Client: The target is a SAM-dependent methyltransferase from Roseateles, and the starting binder is a nanobody.
Target: MTAPPPDHTDRTDQDPPRTEAGSPQIDEPPSAVWDRRYAAHPLSRQEAWLSGWQHRLPGVRRALDIGCGDGWETAALLELGVDVTGIDISAEALARCRRQSPRARHLLADVRTMPMLRDGEFDLAVAQLSLHYFDREDTRRALCEIARVLAPDGKLIGCVNAEDDWHYGAPDDASSWALTPVDGVAKQFFTRAKLEEVLSACFEIEHLDKRTLSRYGKPKSVWEFFCRRKRDHGEADPLPSPAIGP
Starting design: QVQLVESGGGLVQAGGSLTLSCVASGRTSSIASMGWFRQAPGKEREFVAAIAWLNGRTNYADSVKGRFTISRDDAKNTVYLQMNSLKPEETAVYYCAARALLTGGGGLLIDDYWGQGTQVTVSS

The two are predicted to dock like this:
Amino acid sequence: MTAPPPDHTDRTDQDPPRTEAGSPQIDEPPSAVWDRRYAAHPLSRQEAWLSGWQHRLPGVRRALDIGCGDGWETAALLELGVDVTGIDISAEALARCRRQSPRARHLLADVRTMPMLRDGEFDLAVAQLSLHYFDREDTRRALCEIARVLAPDGKLIGCVNAEDDWHYGAPDDASSWALTPVDGVAKQFFTRAKLEEVLSACFEIEHLDKRTLSRYGKPKSVWEFFCRRKRDHGEADPLPSPAIGP
Amino acid sequence: QVQLVESGGGLVQAGGSLTLSCVASGRTSSIASMGWFRQAPGKEREFVAAIAWLNGRTNYADSVKGRFTISRDDAKNTVYLQMNSLKPEETAVYYCAARALLTGGGGLLIDDYWGQGTQVTVSS
Repeated sequence: MTAPPPDHTDRTDQDPPRTEAGSPQIDEPPSAVWDRRYAAHPLSRQEAWLSGWQHRLPGVRRALDIGCGDGWETAALLELGVDVTGIDISAEALARCRRQSPRARHLLADVRTMPMLRDGEFDLAVAQLSLHYFDREDTRRALCEIARVLAPDGKLIGCVNAEDDWHYGAPDDASSWALTPVDGVAKQFFTRAKLEEVLSACFEIEHLDKRTLSRYGKPKSVWEFFCRRKRDHGEADPLPSPAIGP
Repeated sequence: QVQLVESGGGLVQAGGSLTLSCVASGRTSSIASMGWFRQAPGKEREFVAAIAWLNGRTNYADSVKGRFTISRDDAKNTVYLQMNSLKPEETAVYYCAARALLTGGGGLLIDDYWGQGTQVTVSS
């Protein structure tokens, strides 16, 4: 089993607290909405994909942040008023996420089996660069486990490595499900067909586009997706679903 | 670039009620929350109430819980503060605030916007 790598790109502009103590325990001001202090981070306003999805997320109350890493998605969801559970298989990543967002719940967990989480517990799952570490069967297992913990009509948003992510280790041919070693970590690179196959088992795909992310030094190619959980037990779906597709 | 315009301030007797309104305009799609702060003469500005834009979750300062209610109207990009059972010590300039945020998985950028304020005076 391979963990998502911690984001240890050596950007010296990250500013952890000067002490090694992680979260300040008594420094939280009385207002949760306006009290948070965040480390400065150079982020282009053009790269704000989560805020671009707000219009599709009305009424979300409980979110799972899968592979929460440094906790930036967790922090953003908390600012939107959402109760957040962050999971990662790296204790170091969870320590960073906890320091960034102490009000979230943080769990050491493998997305392929999350028995500590209940069926239907969340309205939203976020998987930013956290689902491209598995072969076909384990990718399906992870996505089905995500679908299990989502409420009916719950949403999954995120991104994964695209097949043309050449600067970050994509193989010449990503059509098979063979994992590619990249700096000691086995990674999956997705063609559209592979990604549609595994998402469609448990999700209706409402958005699937390829994007180039510029904040990683060299251009990084990803598939960005927005999906809704399918109803999975024979109940009629009396409400029309949005028909979104290529 | 969000603009906030407050209204509804004025003079009210102790024990009375008043409703403040704040209309947001401009680039409002990135607003994560809106709220109210107040500043009495010679004091620091203090938090009063806030509402999260996505799901309507509210937070209140302990001093106003049970007496003040924050609410919103998404269609009008407007937040309201209903203030009941007002006390003379709540005389202050009340400021509307909006917090916009941007994230891309590698960082978080916070833009805070403030209105010009509206005076509330509570007479004894």

Consultant: Every structure and every outcome discussed here is computed by a structure prediction model; no assay has measured any of this binding.

Client: Trial 1 makes L102S + G106H in the starting design. Both positions are in CDR3. How does the pair do?

Consultant: It is far inferior by the score, so the starting design stays the running best. Before the change, binder L102 lies against R45 and A48 of the target, while G106 only brushes R11, H41, W72 and R215. The model finds no reliable placement for the variant, so its new contacts can't be read. Serine is smaller and more polar than leucine, which probably costs greasy contact at 102, but the trial doesn't separate the two substitutions.

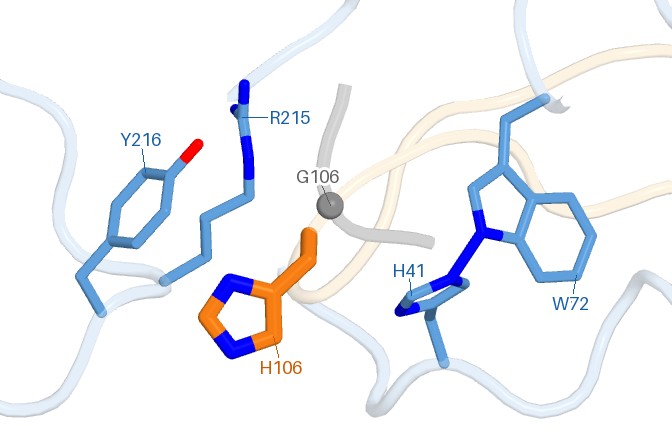
G106H in close-up, with the old side chain in gray, the new one in orange and target residues H41, W72, R215 and Y216 in blue. In every panel, a dashed line is a polar contact in that particular model; a bond that most other predictions lack is treated as absent in the text.

Client: Trial 2 moves to CDR2 of the same starting design, with L54G + R57S. What happens?

Consultant: By the score this variant is far inferior, and nothing is carried forward. L54 packs against target L57 and L80 and shares a backbone-to-backbone hydrogen bond with G59. R57 forms a salt bridge with target D83. The variant has no trustworthy pose. Glycine has no side chain to pack and serine has no charge to offer D83, so both losses may matter; their shares are unknown.

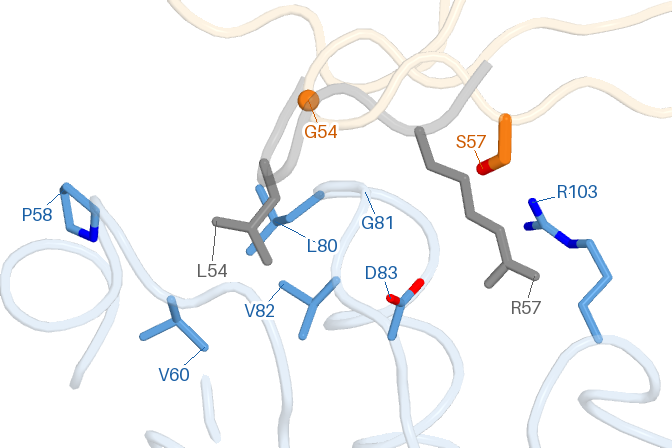
L54G + R57S in close-up, with target residues P58, V60, L80, G81, V82, D83 and R103.

Client: Trial 3 is N55R + G104Q, again on the starting design: one substitution in CDR2, one in CDR3. Better or worse?

Consultant: Far inferior by the score, and the running best is unchanged. N55 rests on target G59, and its side chain hydrogen-bonds to the backbone of V60 and G81. G104 makes only passing contact with L43, E47, W49, E73 and Q128. No dependable pose emerges for the variant. A plausible reason is that arginine, much longer and charged, can't stand in for asparagine's compact amide, though G104Q may share the blame.

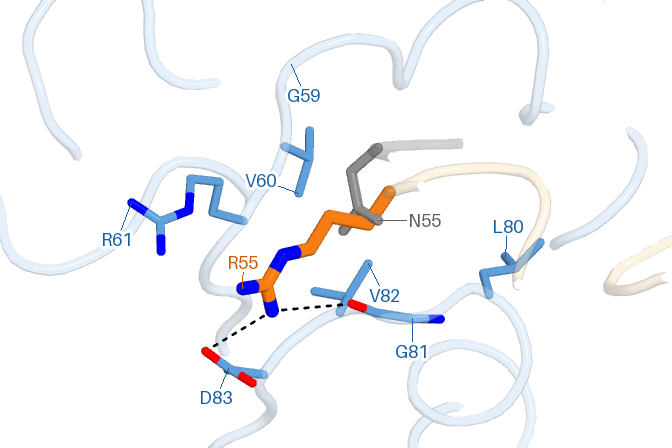
N55R in close-up, with target residues G59, V60, R61, L80, G81, V82 and D83.

Client: Trial 4 tries S33L + G104Y on the starting design. S33 is in CDR1 and G104 in CDR3. Does this pair help?

Consultant: No, it is inferior by the score, though not by the wide margin of the earlier trials. The starting design remains the running best. S33 touches target W34 and E79 only lightly, and G104 has the same glancing contacts as before. The variant's placement is again unreliable. Leucine brings bulk near E79 but no charge to pair with it, which may be why it gains nothing; G104Y could equally be responsible.

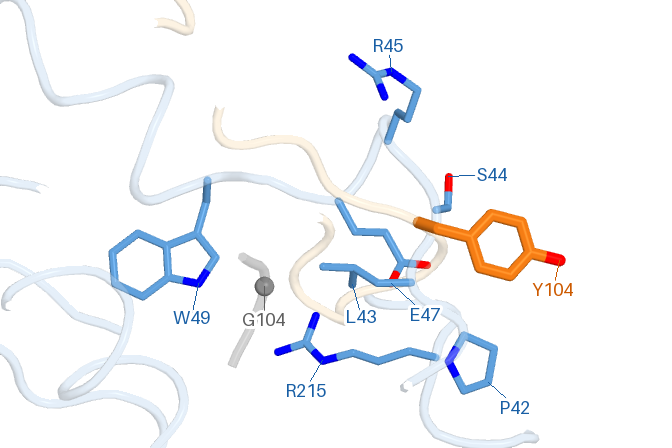
G104Y in close-up, laid onto the earlier design's pose, with target residues P42, L43, S44, R45, E47, W49 and R215.

Client: Trial 5 is a single substitution in the starting design, I110T, late in CDR3. How does it compare?

Consultant: It is superior by the score, and I110T is carried forward into a new running best. The local contact hardly explains this: isoleucine packs on target Y38, and so does threonine. Elsewhere, binder F47 now meets P30 and A50 meets W34, while L102 loses its packing on R45. R57 also comes near R61, a pairing of like charges that should not help. The gain is clear in the prediction, but its cause is not.

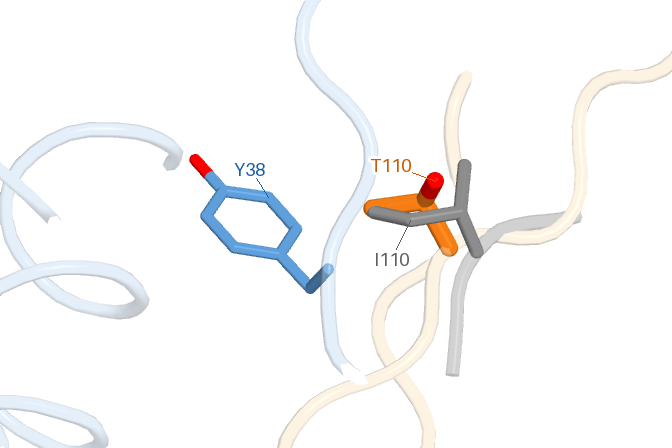
I110T in close-up, with target residue Y38.

Client: Trial 6 adds S33R + G107R to that running best. One is in CDR1, the other in CDR3. What is the result?

Consultant: The pair is superior by the score, and both substitutions are kept. S33 had only light contact with W34 and E79. R33 packs on target V33, W34 and E79, hydrogen-bonds through its side chain to the backbone of L78 and E79, and forms a salt bridge with E79. G107 merely brushed A39 and W72, whereas R107 packs on W72. Opposite charge at E79 is the likeliest source of the gain, but no variant tests either arginine alone.

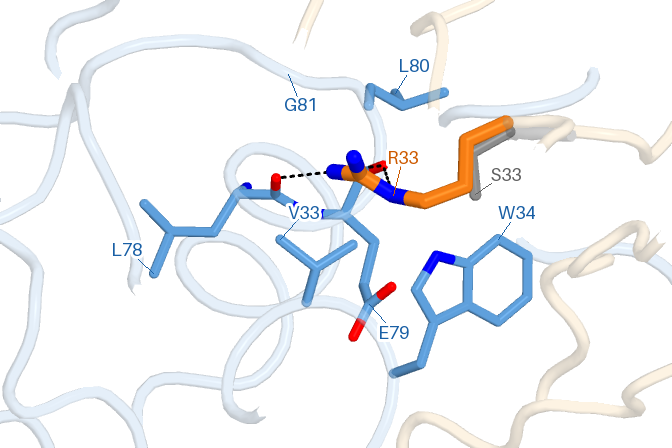
S33R in close-up, with target residues V33, W34, L78, E79, L80 and G81.

Client: Trial 7 starts from the design with T110, R33 and R107, and makes A32H + N55T. Those are in CDR1 and CDR2. Does it hold up?

Consultant: It doesn't; the variant is far inferior by the score, and the running best stays. A32 packs on target L80. N55 still rests on G59 and bonds through its side chain to the backbone of V60 and G81, and its own backbone now also reaches R61. The model can't place the variant with confidence. Histidine is much bulkier than alanine, and threonine lacks asparagine's amide, so either could be at fault.

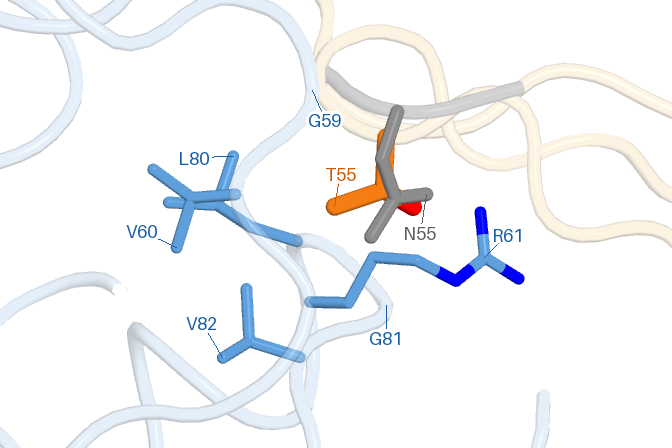
N55T in close-up, laid onto the earlier design's pose, with target residues G59, V60, R61, L80, G81 and V82.

Client: Trial 8 replaces one of the new arginines: R33F + G106E, in CDR1 and CDR3 of the running best. Where does that land?

Consultant: Far inferior by the score, so R33 and G106 both stay. F33 only grazes target E79, and the salt bridge, the side-chain hydrogen bonds and the packing on V33 and W34 are gone. E106 does gain something, with a backbone hydrogen bond to W72 and packing on R215. But the whole pose shifts, and F37 and F47 of the binder lose W34. Phenylalanine has no charge for E79, a likely part of the loss, though G106E is not ruled out.

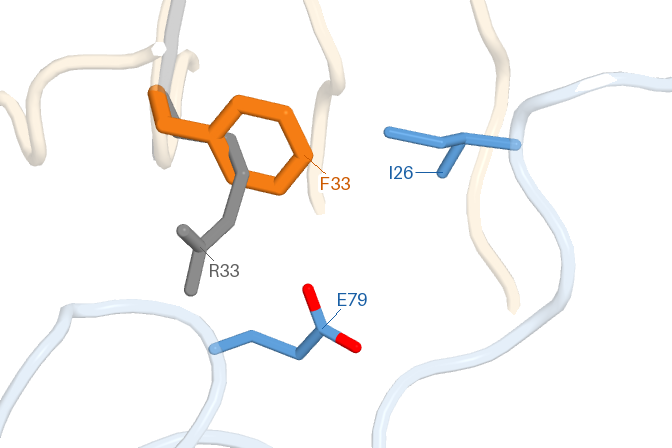
R33F in close-up, the old binder laid onto the new pose, with target residues I26 and E79.

Client: Trial 9 is D111A alone, near the end of CDR3 in the running best. What does that single substitution do?

Consultant: This one is far inferior by the score, and D111 is retained. D111 makes a salt bridge with target R45. Alanine has no charge with which to replace it, and the variant gets no reliable pose. Because nothing else changes, the drop belongs to this position, and the lost charge pair is the natural inference.

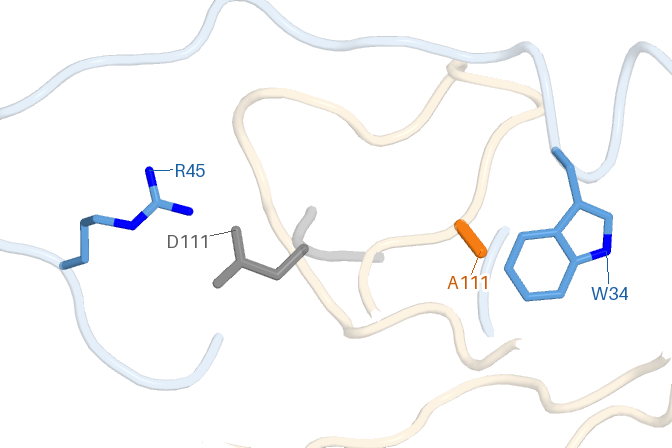
D111A in close-up, laid onto the earlier design's pose, with target residues W34 and R45.

Client: Trial 10 puts two tyrosines side by side in CDR3 of the running best, L102Y + T103Y. Does the extra aromatic surface pay?

Consultant: The score puts it far inferior, and the running best is untouched. L102 now packs on target Q46, and T103 packs on Q46 and A48 and shares a backbone-to-backbone hydrogen bond with Q46. Afterwards Y102 merely skims Q46 and E47, and Y103 has W49 but not that hydrogen bond. Contacts of S30 with E47, L101 with L80 and L109 with R45 disappear too. Two much larger side chains probably disturb how this part of the loop sits, but they can't be judged separately here.

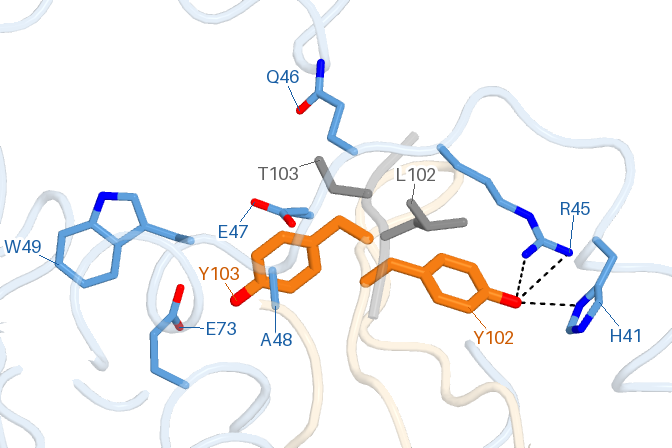
T103Y + L102Y in close-up, with target residues H41, R45, Q46, E47, A48, W49 and E73.

Client: Trial 11 changes only position 103 of the running best, with T103I. Is isoleucine tolerated?

Consultant: It is far inferior by the score, and T103 stays. I103 has only loose contact with target S44, E47, A48 and W49, and the backbone hydrogen bond to Q46 is missing. Binder F47 also loses W34, and the N55 backbone loses R61. Isoleucine is bulkier and less polar than threonine, so it may not settle in the same place. This trial does isolate the position.

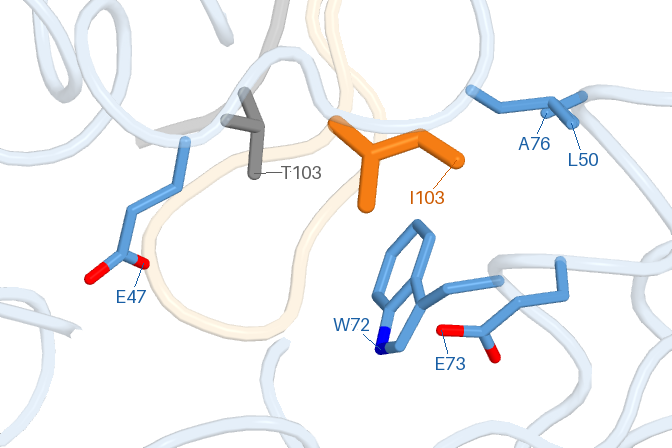
T103I in close-up, the old binder laid onto the new pose, with target residues E47, L50, W72, E73 and A76.

Client: Trial 12 is T110Y + D111Q, two neighbors in CDR3 of the running best. How do they fare?

Consultant: They are inferior by the score, a plain loss rather than a huge one, and neither is kept. T110 packs on target Y38, while Y110 packs on E79 instead. Q111 has no lasting contact where D111 paired with R45. The pose moves: L109 gains A75 and A76, but S29 and S30 lose E47, and R33 loses V33. Glutamine is neutral, so it can't restore the charge pair with R45, a likely contributor alongside the larger tyrosine.

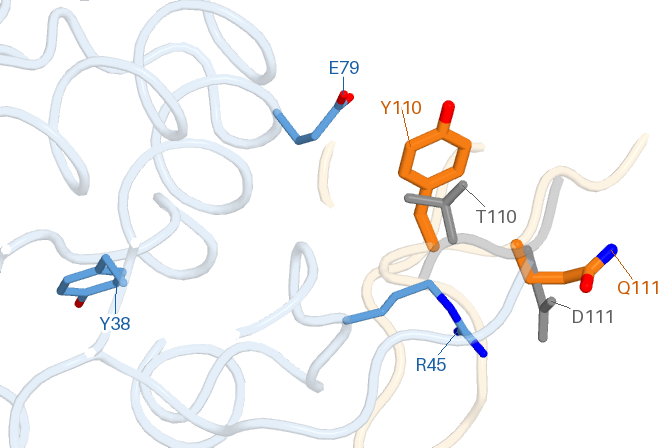
T110Y + D111Q in close-up, with target residues Y38, R45 and E79.

Client: Trial 13 makes two conservative-looking substitutions in the running best, R27K in CDR1 and N55D in CDR2. Are they harmless?

Consultant: Not in the prediction: the variant is far inferior by the score and is set aside. R27 only brushes target E47, whereas N55 has its packing on G59 and its hydrogen bonds to V60, G81 and R61. No confident placement is available for the variant. Aspartate is close to asparagine in size but negatively charged and without the amide, which may be what fails. R27K remains a possible contributor.

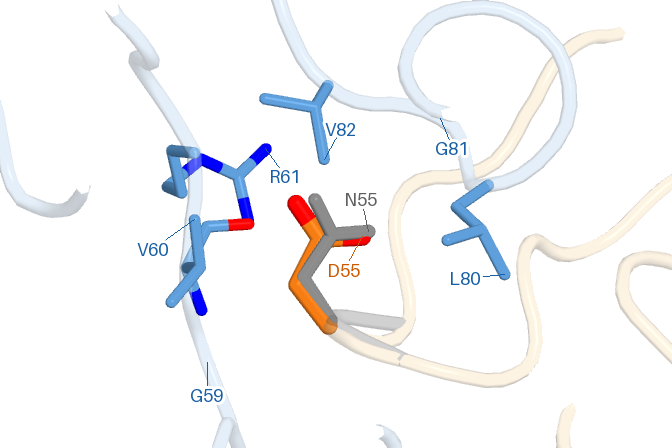
N55D in close-up, laid onto the earlier design's pose, with target residues G59, V60, R61, L80, G81 and V82.

Client: Trial 14 is A32G alone, in CDR1 of the running best. Can so small a change matter?

Consultant: Yes, it is far inferior by the score, and A32 stays. A32 packs on target L80, which G32 scarcely meets. The pose shifts as well: the I31 backbone loses its hydrogen bond to Q54, and R33 loses its salt bridge with E79. Glycine lacks even alanine's small greasy side chain, so a weaker hold on L80 is a reasonable inference.

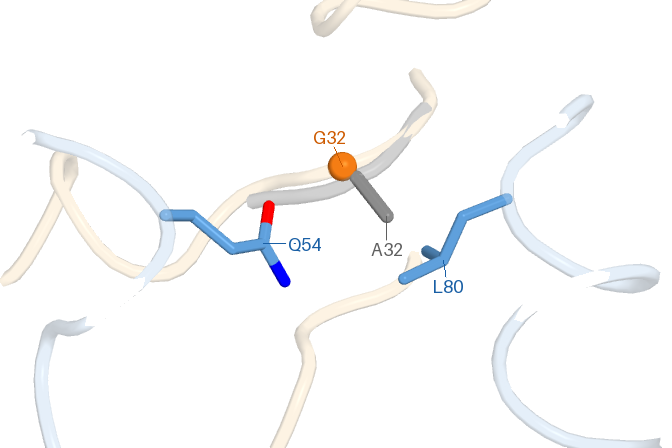
A32G in close-up, the old binder laid onto the new pose, with target residues Q54 and L80.

Client: Trial 15 is R99I + L101V, both in CDR3 of the running best. What do the predictions say?

Consultant: Far inferior by the score, with no change to the running best. R99 packs on target W34, bonds through its side chain to the backbone of W34 and R36, and forms a salt bridge with E79, despite sitting near the like-charged R37. L101 packs on A76, E79 and L80 and has a backbone-to-backbone hydrogen bond with A48. The variant has no dependable pose. Isoleucine can't supply the charge for E79, a probable cost, while the effect of L101V stays unresolved.

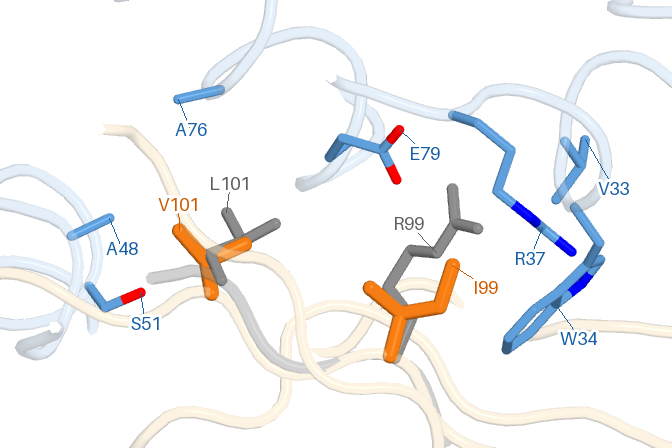
R99I + L101V in close-up, laid onto the earlier design's pose, with target residues V33, W34, R37, A48, S51, A76 and E79.

Client: Trial 16 returns to CDR3 position 102 of the running best with L102V alone. Is valine close enough to leucine?

Consultant: It is not; the score makes it far inferior, and L102 stays. L102 packs on target Q46, while V102 has only faint contact with R45, Q46, E47 and A48. A32 gains packing on E79, but F47 loses W34. Valine is shorter than leucine, so it may simply reach less of the surface.

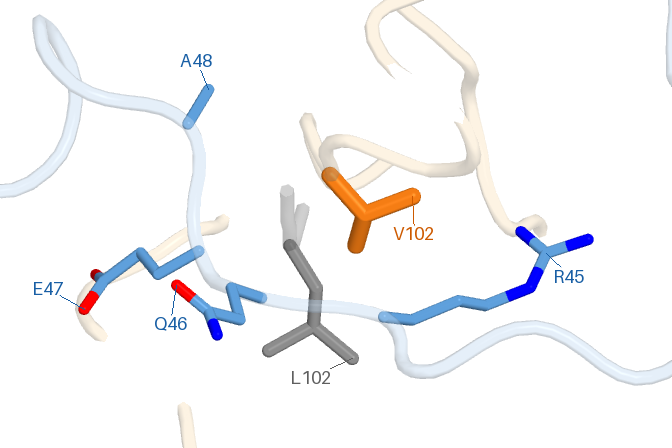
L102V in close-up, with target residues R45, Q46, E47 and A48.

Client: So which design is the overall best?

Consultant: The one from trial 6, carrying I110T + S33R + G107R. It is far superior to the starting design by the score, and its predicted interface is moderately confident.
Final design: QVQLVESGGGLVQAGGSLTLSCVASGRTSSIARMGWFRQAPGKEREFVAAIAWLNGRTNYADSVKGRFTISRDDAKNTVYLQMNSLKPEETAVYYCAARALLTGGGRLLTDDYWGQGTQVTVSS

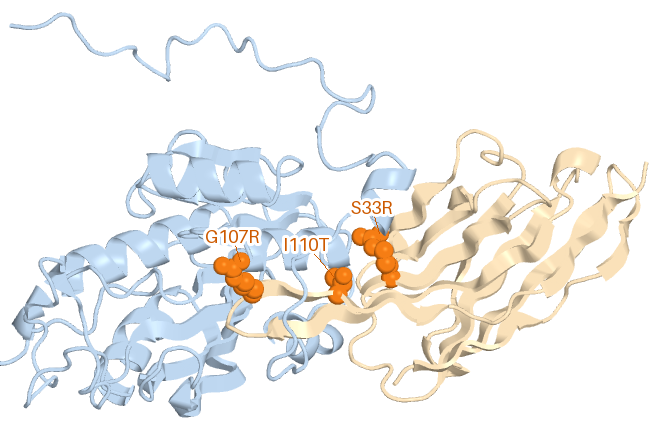
The whole final complex, with the target in pale blue, the binder in pale orange and the side chains that differ from the start as orange spheres.

Client: What does this target want from a binder?

Consultant: The predictions favor charges matched to the target's own. Arginine at 33 and 99 faces E79, arginine at 57 faces D83, and aspartate at 111 faces R45. Uncharged replacements at all four do worse, though only D111A is tested alone.

Next comes a close greasy fit. Position 32 wants alanine: glycine alone fails, and histidine fails in a pair. Position 102 wants leucine: valine alone fails, as do serine and tyrosine in pairs. Leucines at 54 and 101 also look worth keeping, with less certainty, since each was changed only alongside another residue.

Position 103 favors threonine over bulkier isoleucine or tyrosine, and 55 favors asparagine, with arginine, threonine and aspartate all losing in pairs. At 110, threonine is better than isoleucine for reasons the contacts don't show. Arginine at 107 came in with R33, so its own value is unknown.

What to avoid is removing a charge that has a partner, trimming or swelling a side chain that already fits, and filling the glycines at 104 and 106, although those last changes were never tested alone.